Designing a minibinder against an FBA_2 domain protein

The target came from an FBA_2 domain-containing protein of Caenorhabditis tropicalis: MNMFIRNWMNGGNSNLQTLVFRLNQVDFDIILNGIPSVWRETPDDMSYDMGYNKDEPEYFNDIIEIRNVNGVVASIVIDIGKSNFFFIYVWPDFKGQPYPLEPLV

The starting design was a minibinder of 92 residues: QPYFYDEDDNFYAKVIFRATSLEDALKDFASVLIEAFEEEGIEIELDYSDFNSLKESLESEDDRFSLSIERKGNIFTFVLVYSDEDEEEKEQ

Computed backbone of the complex, before any changes:
């Protein structure tokens, strides 16, 4: 995943919308080693509309924010109870909702 | 609050692209797989000229892989399942 994330941040796989991988172990210190990223607390009502892929939106708790060279934002999701799964959500969502978090100053 | 999981969590990977053609989606998915296998120390070659070629490339690496694709307009969903036939007897 580390090289995939670096490639995406350099503009590769620009068609990516959502990724879910089942990993043997999820260690974000290894996955994110040397990657410019920001941990963000999210509002309880922050959501990602999945369009036709799911009837209900995805809701977030804490995310890791990454950005590519074109300014596209993606959310990496941490699931404390489900450490075998790794998620990436690229904004805007399937309904065109833009990334809802304010820039950090 | 809940993160989404597929309750049929038999998949190894699920990747969704917004692409203008099947050819671009196949190339992008092959790129994801090559990088994932490289992290496991496995170099693979994938023929992504069409879906059946990509599927056969994966099956030649390990015939326990099962690849499926769904398209709705410009949204392409790839699901890769890995089944262990030893001791388990059956996937459904």
């Amino acid at each position: 995943m580390n090289m995939f994330i670096r490639n995406w941040m350099n503009g590769g796989n620009s068609n990516l919308q959502t990724l879910v991988f089942r990993l043997n172990q999820v260690d974000f210190d290894i996955i994110l080693n040397g990657i410019p990223s920001v941990w963000r607390e999210t509002p309880d009502d922050m959501s990602y509309d999945m369009g036709y892929n799911k009837d209900e939106p995805e809701y977030f708790n804490d995310i890791i924010e990454i950005r590519n060279v074109n300014g596209v934002v993606a959310s990496i999701v941490i699931d404390i109870g489900k450490s075998n799964f790794f998620f990436i959500y690229v904004w805007p969502d399937f309904k065109g909702q833009p990334y809802p978090l304010e820039p950090l100053v | 609050q809940p993160y989404f999981y597929d309750e049929d969590d038999n998949f190894y990977a699920k990747v969704i692209f917004r692409a203008t053609s099947l050819e671009d989606a196949l190339k992008d998915f092959a790129s994801v797989l090559i990088e994932a296998f490289e992290e496991e120390g496995i170099e693979i070659e994938l023929d992504y000229s069409d879906f059946n070629s990509l599927k056969e490339s994966l099956e030649s690496e390990d015939d326990r892989f099962s690849l499926s694709i769904e398209r709705k307009g410009n949204i392409f969903t790839f699901v890769l399942v890995y089944s262990d036939e030893d001791e388990e007897e059956k996937e459904q």

At the site, the binder's first strand paired with the target's backbone from Asn15 to Arg22. Its first helix lay against target Met1, Phe4 and Phe21, and its opening loop reached target Phe85 and Phe87. All structures and outcomes here were computed, and none was measured in a laboratory. Each round mutated the parent, the best binder so far, which was replaced only after a predicted gain.

1. Glutamate 35 to alanine and glutamate 39 to methionine, both in the helix, left predicted binding unchanged. Ala35 still touched target Phe4. Met39 traded hydrogen bonds to the target's backbone for packing against its Leu23 and Ile31, perhaps an even exchange.

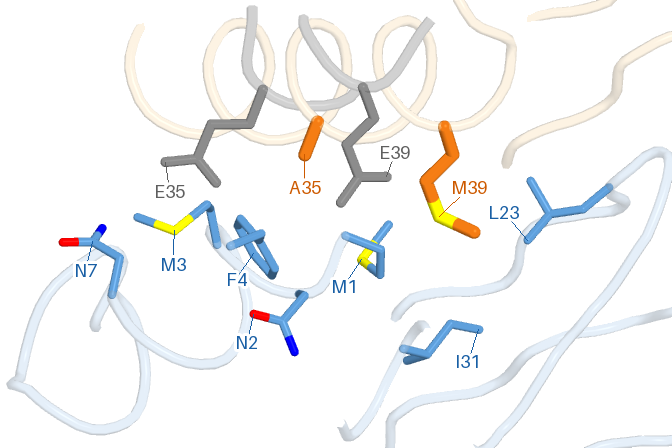
Glutamate 35 to alanine and glutamate 39 to methionine, with old side chains gray, new ones orange and target residues, including Met1, Phe4 and Leu23, blue. Each close-up shows one of several predicted models, with close polar atoms joined by dashes; a bond that most other predictions lack is treated as absent in the text.

2. Phenylalanine 4 to asparagine in the loop, with glutamate 39 to serine, made no predicted difference. Position 4 lost its packing on target Glu58, Phe87 and Tyr89, so that ring appeared dispensable. Ser39 kept a hydrogen bond to the backbone of target Met1.

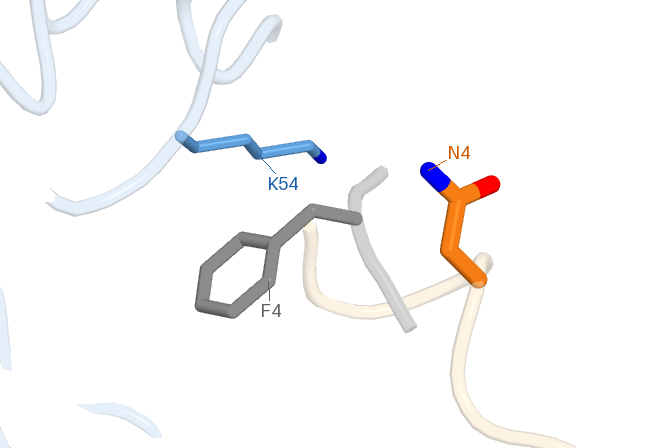
Phenylalanine 4 to asparagine near target Lys54, with the parent overlaid on the new pose.

3. Phenylalanine 11 to glutamate and tyrosine 12 to tryptophan, where the loop entered the strand, brought a large predicted loss. Phe11 had covered target Val20 and Phe85, and Tyr12 had paired with target Arg22. The mutant could not be placed reliably; a charge facing that greasy patch was one plausible cause.

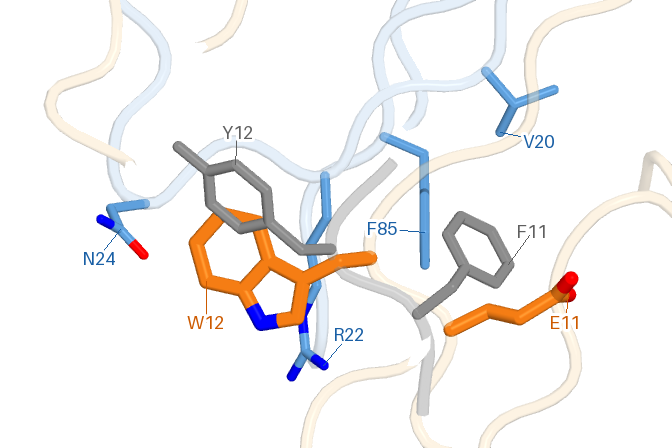
Phenylalanine 11 to glutamate and tyrosine 12 to tryptophan, with target Val20, Arg22 and Phe85.

4. For tyrosine 5 to tryptophan in the loop and lysine 14 to glutamate in the strand, the predicted effect was neutral. Position 5 let go of target Phe85 and Phe87, and binder Phe11 lost its packing too. Glu14 retained the backbone pairing with target Val20, which needed no particular side chain.

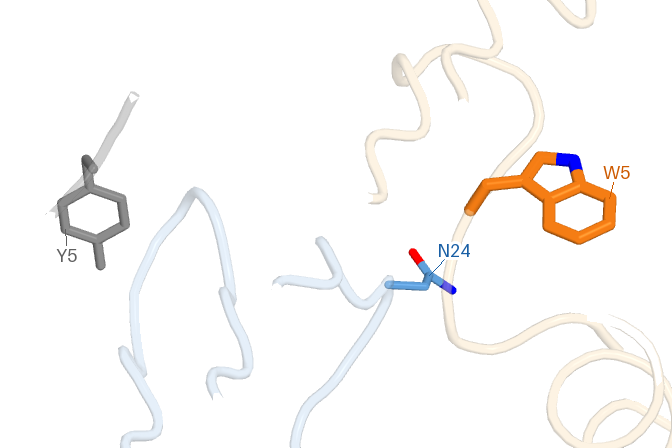
Tyrosine 5 to tryptophan near target Asn24, with the parent overlaid.

5. Valine 15 to tyrosine in the strand and aspartate 24 to isoleucine in the helix were predicted to diminish binding. Position 15 stayed on target Leu19, and position 24 still only grazed target Asn15. Binder Val32 and Ala36 lost target Phe21, however, suggesting that the bulky tyrosine crowded the helix.

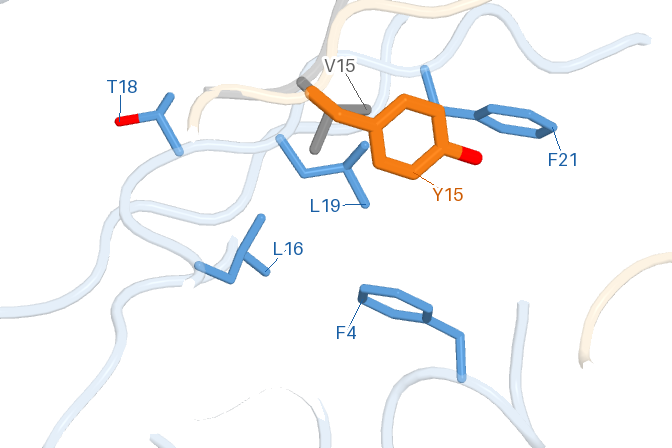
Valine 15 to tyrosine among target Phe4, Leu19 and Phe21.

6. With alanine 13 to glycine and phenylalanine 17 to histidine, the design was predicted to bind far worse. Ala13 had rested on target Phe21, and Phe17 on target Asn15 and Leu16. No dependable arrangement emerged for the mutant. Glycine may have loosened the strand while removing a methyl group from the interface.

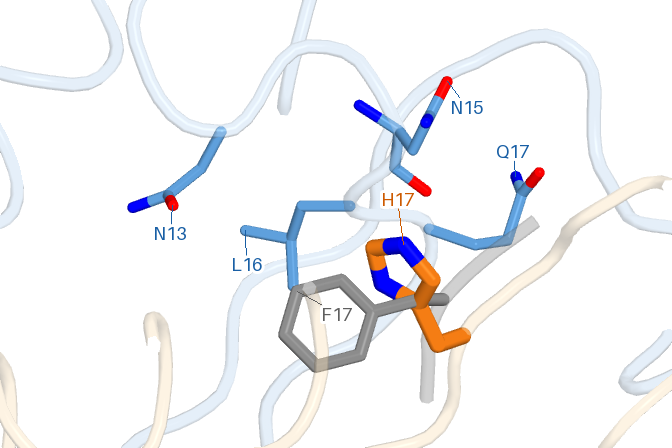
Phenylalanine 17 to histidine beside target Asn15 and Leu16.

7. Alanine 36 to isoleucine and glutamate 39 to aspartate were predicted to boost binding, and this design became the parent. Ala36 had touched only target Phe21; the larger isoleucine also reached target Met1 and Phe4. Asp39 extended its hydrogen bonding along the target's backbone from Met1 through Phe4, consistent with aspartate's talent for capping the start of a helix. Either mutation, or both, could have been responsible.

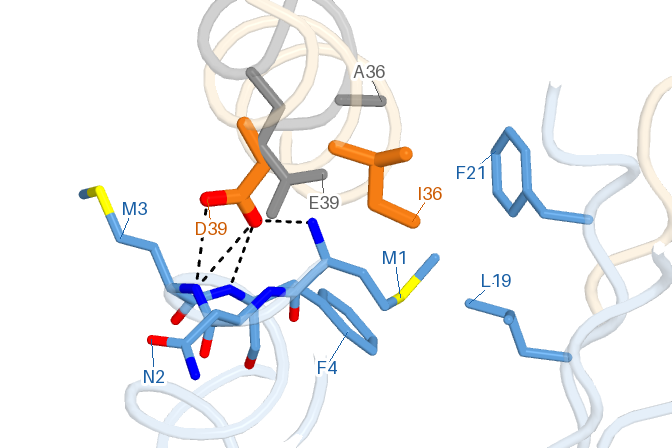
Alanine 36 to isoleucine and glutamate 39 to aspartate, with target Met1 through Phe4 and Phe21.

8. Phenylalanine 11 to leucine and valine 15 to isoleucine gave a predicted gain, and both were carried forward. Leu11 held target Phe85 but released target Val20, while Ile15 remained on target Leu19. Binder Val32 and Asp39 gained packing on target Asn13 and Asn2, respectively. These modest hydrophobic swaps may together have seated the helix better.

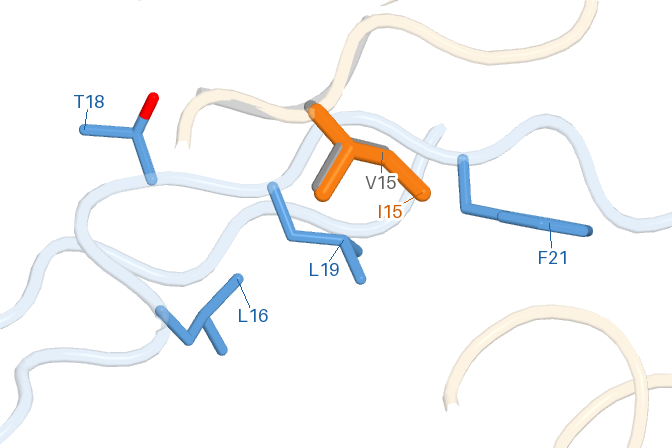
Valine 15 to isoleucine among target Leu16, Leu19 and Phe21.

9. Aspartate 6 to lysine and glutamate 7 to aspartate were predicted to leave binding about the same. Neither loop position had a lasting contact with the target before or after.

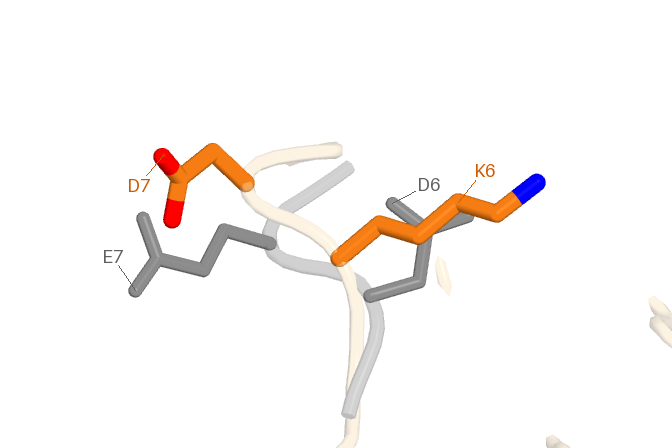
Aspartate 6 to lysine and glutamate 7 to aspartate, with no target residue close enough to draw.

10. Aspartate 6 to lysine returned with asparagine 10 to aspartate, and the predicted effect was negligible. These loop residues also stayed clear of the target, presumably leaving their charges in solvent.

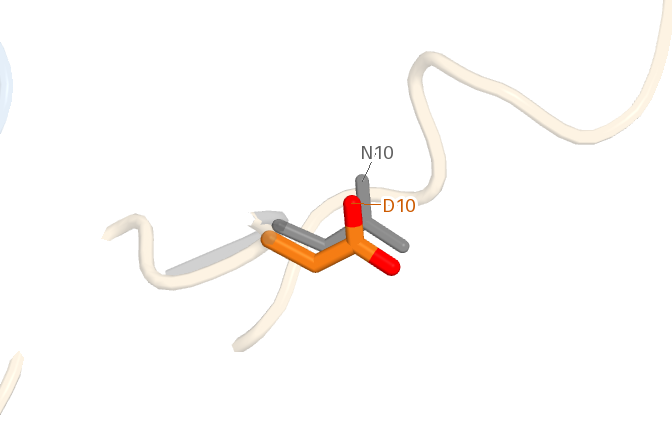
Asparagine 10 to aspartate, with no target residue nearby.

11. Combining glutamate 7 to aspartate with asparagine 10 to aspartate brought no predicted change. Neither engaged the target, and binder Tyr5 slipped off target Val20 at no evident cost.

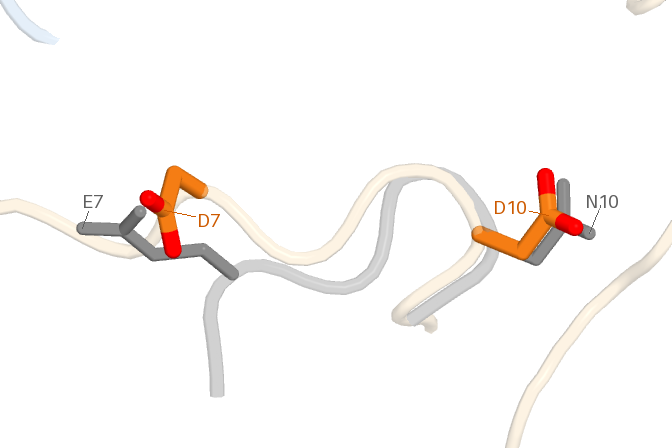
Glutamate 7 to aspartate and asparagine 10 to aspartate, with no target residue in range.

12. After proline 2 to leucine in the loop and lysine 72 to aspartate in the second strand, the design was predicted to bind more weakly. Leu2 lost proline's contact with target Val77, and Asp72 merely brushed target Tyr52, where lysine had packed. Proline's rigidity may have steadied the loop, although this pair could not separate the effects.

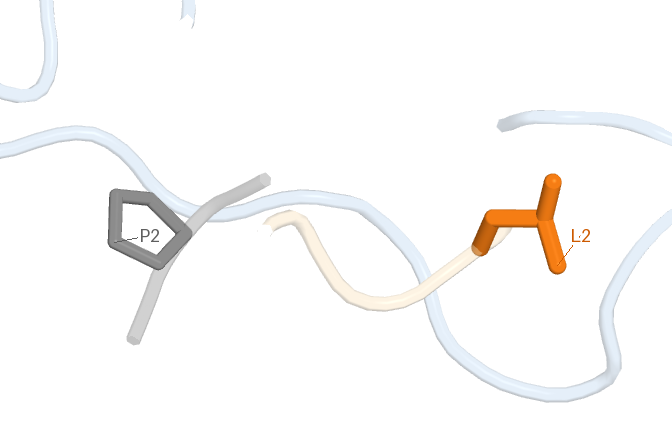
Proline 2 to leucine, with the parent overlaid and no target residue nearby.

13. The predicted effect of tyrosine 5 to leucine and aspartate 39 to leucine was negative. Position 5 moved from target Val20, Met50 and Phe87 to target Lys54. Leu39 still touched target Met1, but its hydrocarbon side chain could accept no hydrogen bonds, so losing the helix cap probably contributed.

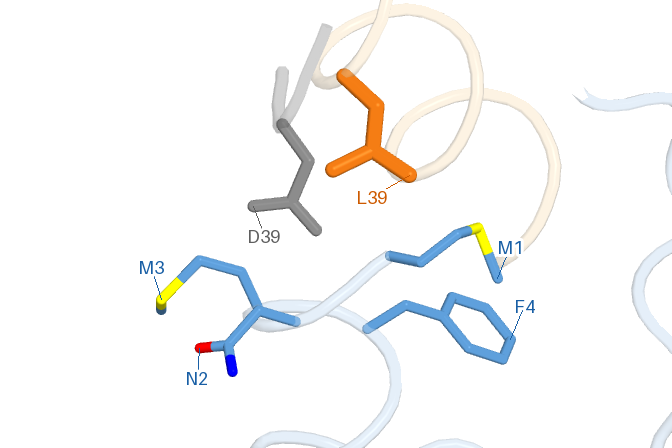
Aspartate 39 to leucine beside target Met1 through Phe4.

14. Predicted binding held steady with lysine 14 to methionine and leucine 33 to valine. Met14 kept the strand pairing and added packing on target Val20. In the helix, the shorter Val33 no longer reached target Phe21, but binder Ile15 now did, possibly compensating.

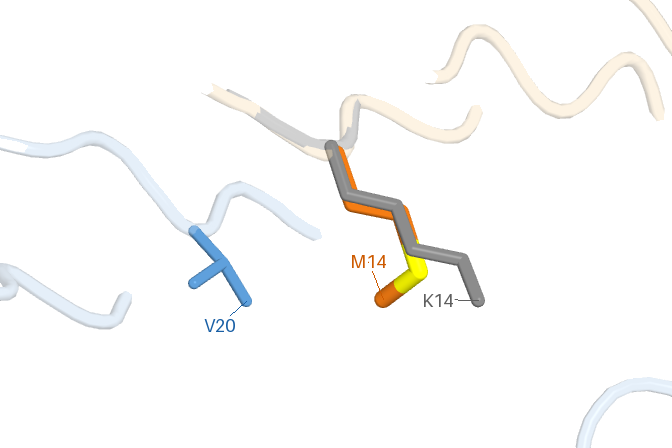
Lysine 14 to methionine beside target Val20.

15. Tyrosine 3 to phenylalanine in the loop, with lysine 72 to aspartate, had a neutral predicted effect. Phe3 kept its backbone hydrogen bond to target Glu58 and gained target Val20 and Met50, while Asp72 left target Tyr52. Either the new packing offset that loss or the lysine mattered little.

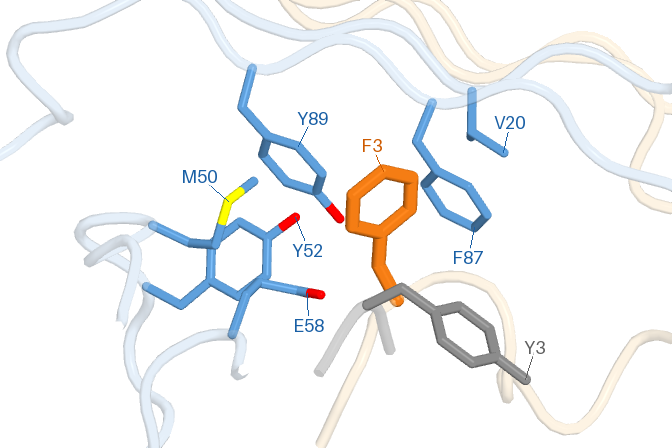
Tyrosine 3 to phenylalanine near target Val20, Met50 and Glu58, with the parent overlaid.

16. With tyrosine 3 to histidine and phenylalanine 17 to serine, the design was predicted to bind about as well as the parent. His3 shifted from target Glu58 to Asn53, and Ser17 kept target Asn15 but lost Leu16. This tolerance cast suspicion on the glycine in round 6, though the parent and the replacement at 17 differed.

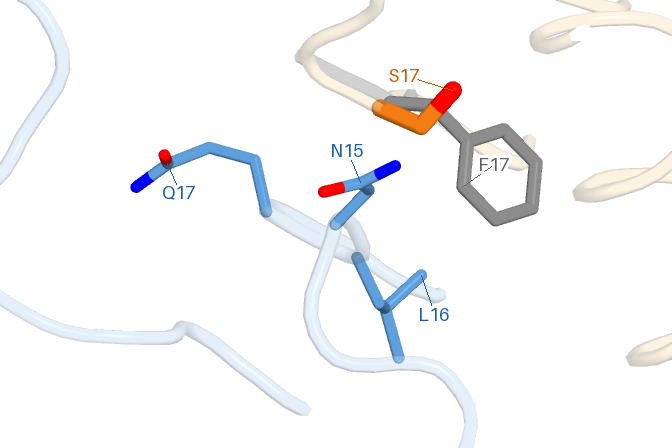
Phenylalanine 17 to serine beside target Asn15, Leu16 and Gln17.

17. Leucine 11 to glutamate and lysine 72 to glutamate were predicted to diminish binding sharply. Glu11 scarcely reached target Phe85, and Glu72 lost target Tyr52. An acid at 72 had been tolerated in round 15, whereas Glu11 had also featured in round 3, making a charge beside the aromatic ring the likelier cause.

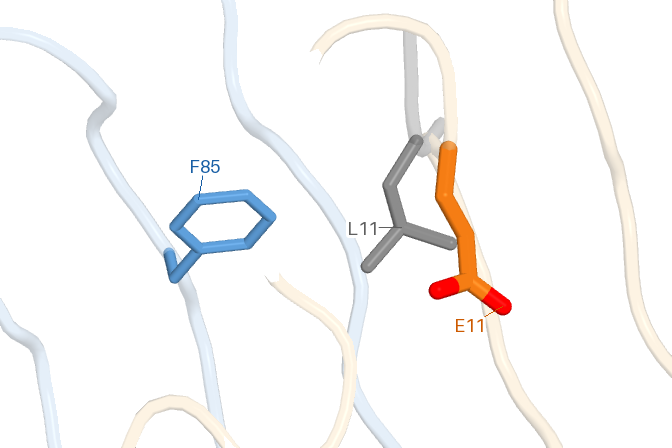
Leucine 11 to glutamate beside target Phe85.

18. Tyrosine 3 to aspartate and alanine 19 to threonine produced no predicted shift. Asp3 lost the hydrogen bond to target Glu58. Just past the strand, the larger Thr19 settled against target Asn15, which alanine had only grazed.

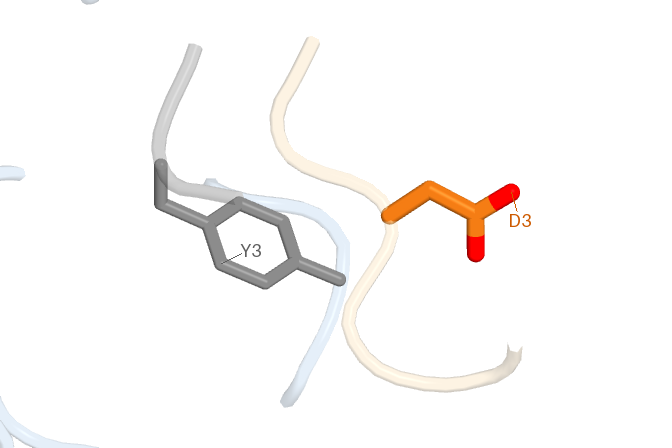
Tyrosine 3 to aspartate, with the parent overlaid and no target residue nearby.

19. Glutamine 1 to asparagine and lysine 14 to methionine left predicted binding level. The binder's first residue gave up faint contacts around target Glu58 and Asp79. Met14 again added packing on target Val20 without evident benefit.

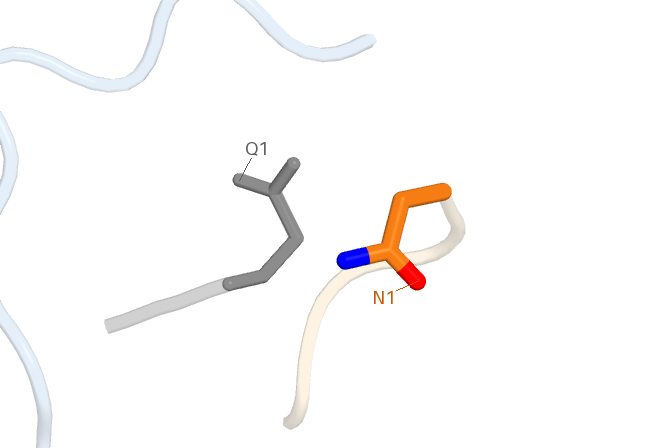
Glutamine 1 to asparagine, with the parent overlaid and no target residue in range.

The best design came from round 8, carried Leu11, Ile15, Ile36 and Asp39, and was predicted to bind far more tightly than the start: QPYFYDEDDNLYAKIIFRATSLEDALKDFASVLIEIFEDEGIEIELDYSDFNSLKESLESEDDRFSLSIERKGNIFTFVLVYSDEDEEEKEQ

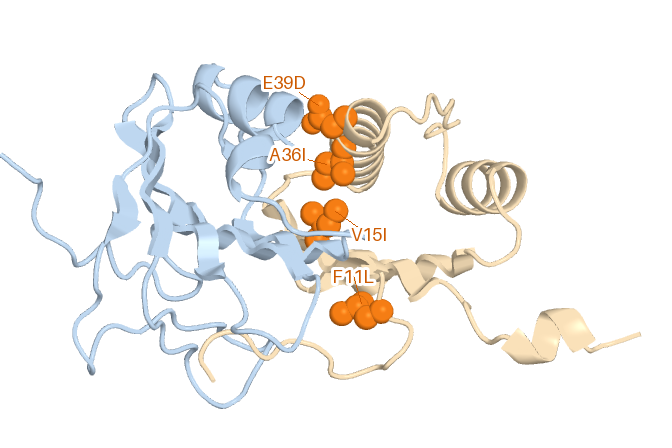
The final complex, with the target pale blue, the binder pale orange and side chains that differ from the start as orange spheres.

The predictions favored a binder whose strand, from position 12 to 18, paired with the target's backbone amid moderately sized hydrophobic side chains: leucine at 11 against target Phe85, isoleucine at 15 against target Leu19, and alanine retained at 13 against target Phe21. On the helix, they favored isoleucine at 36 among target Met1, Phe4 and Phe21, and aspartate at 39 to cap the target's first helix. Binder positions 3, 6, 7, 10 and 14 tolerated the changes tried.

Because mutations came in pairs, each individual preference remained an inference. The predictions argued most strongly against glutamate at 11, and more tentatively against glycine at 13, tyrosine at 15, and replacing the binder's Pro2 or Asp39 with leucine.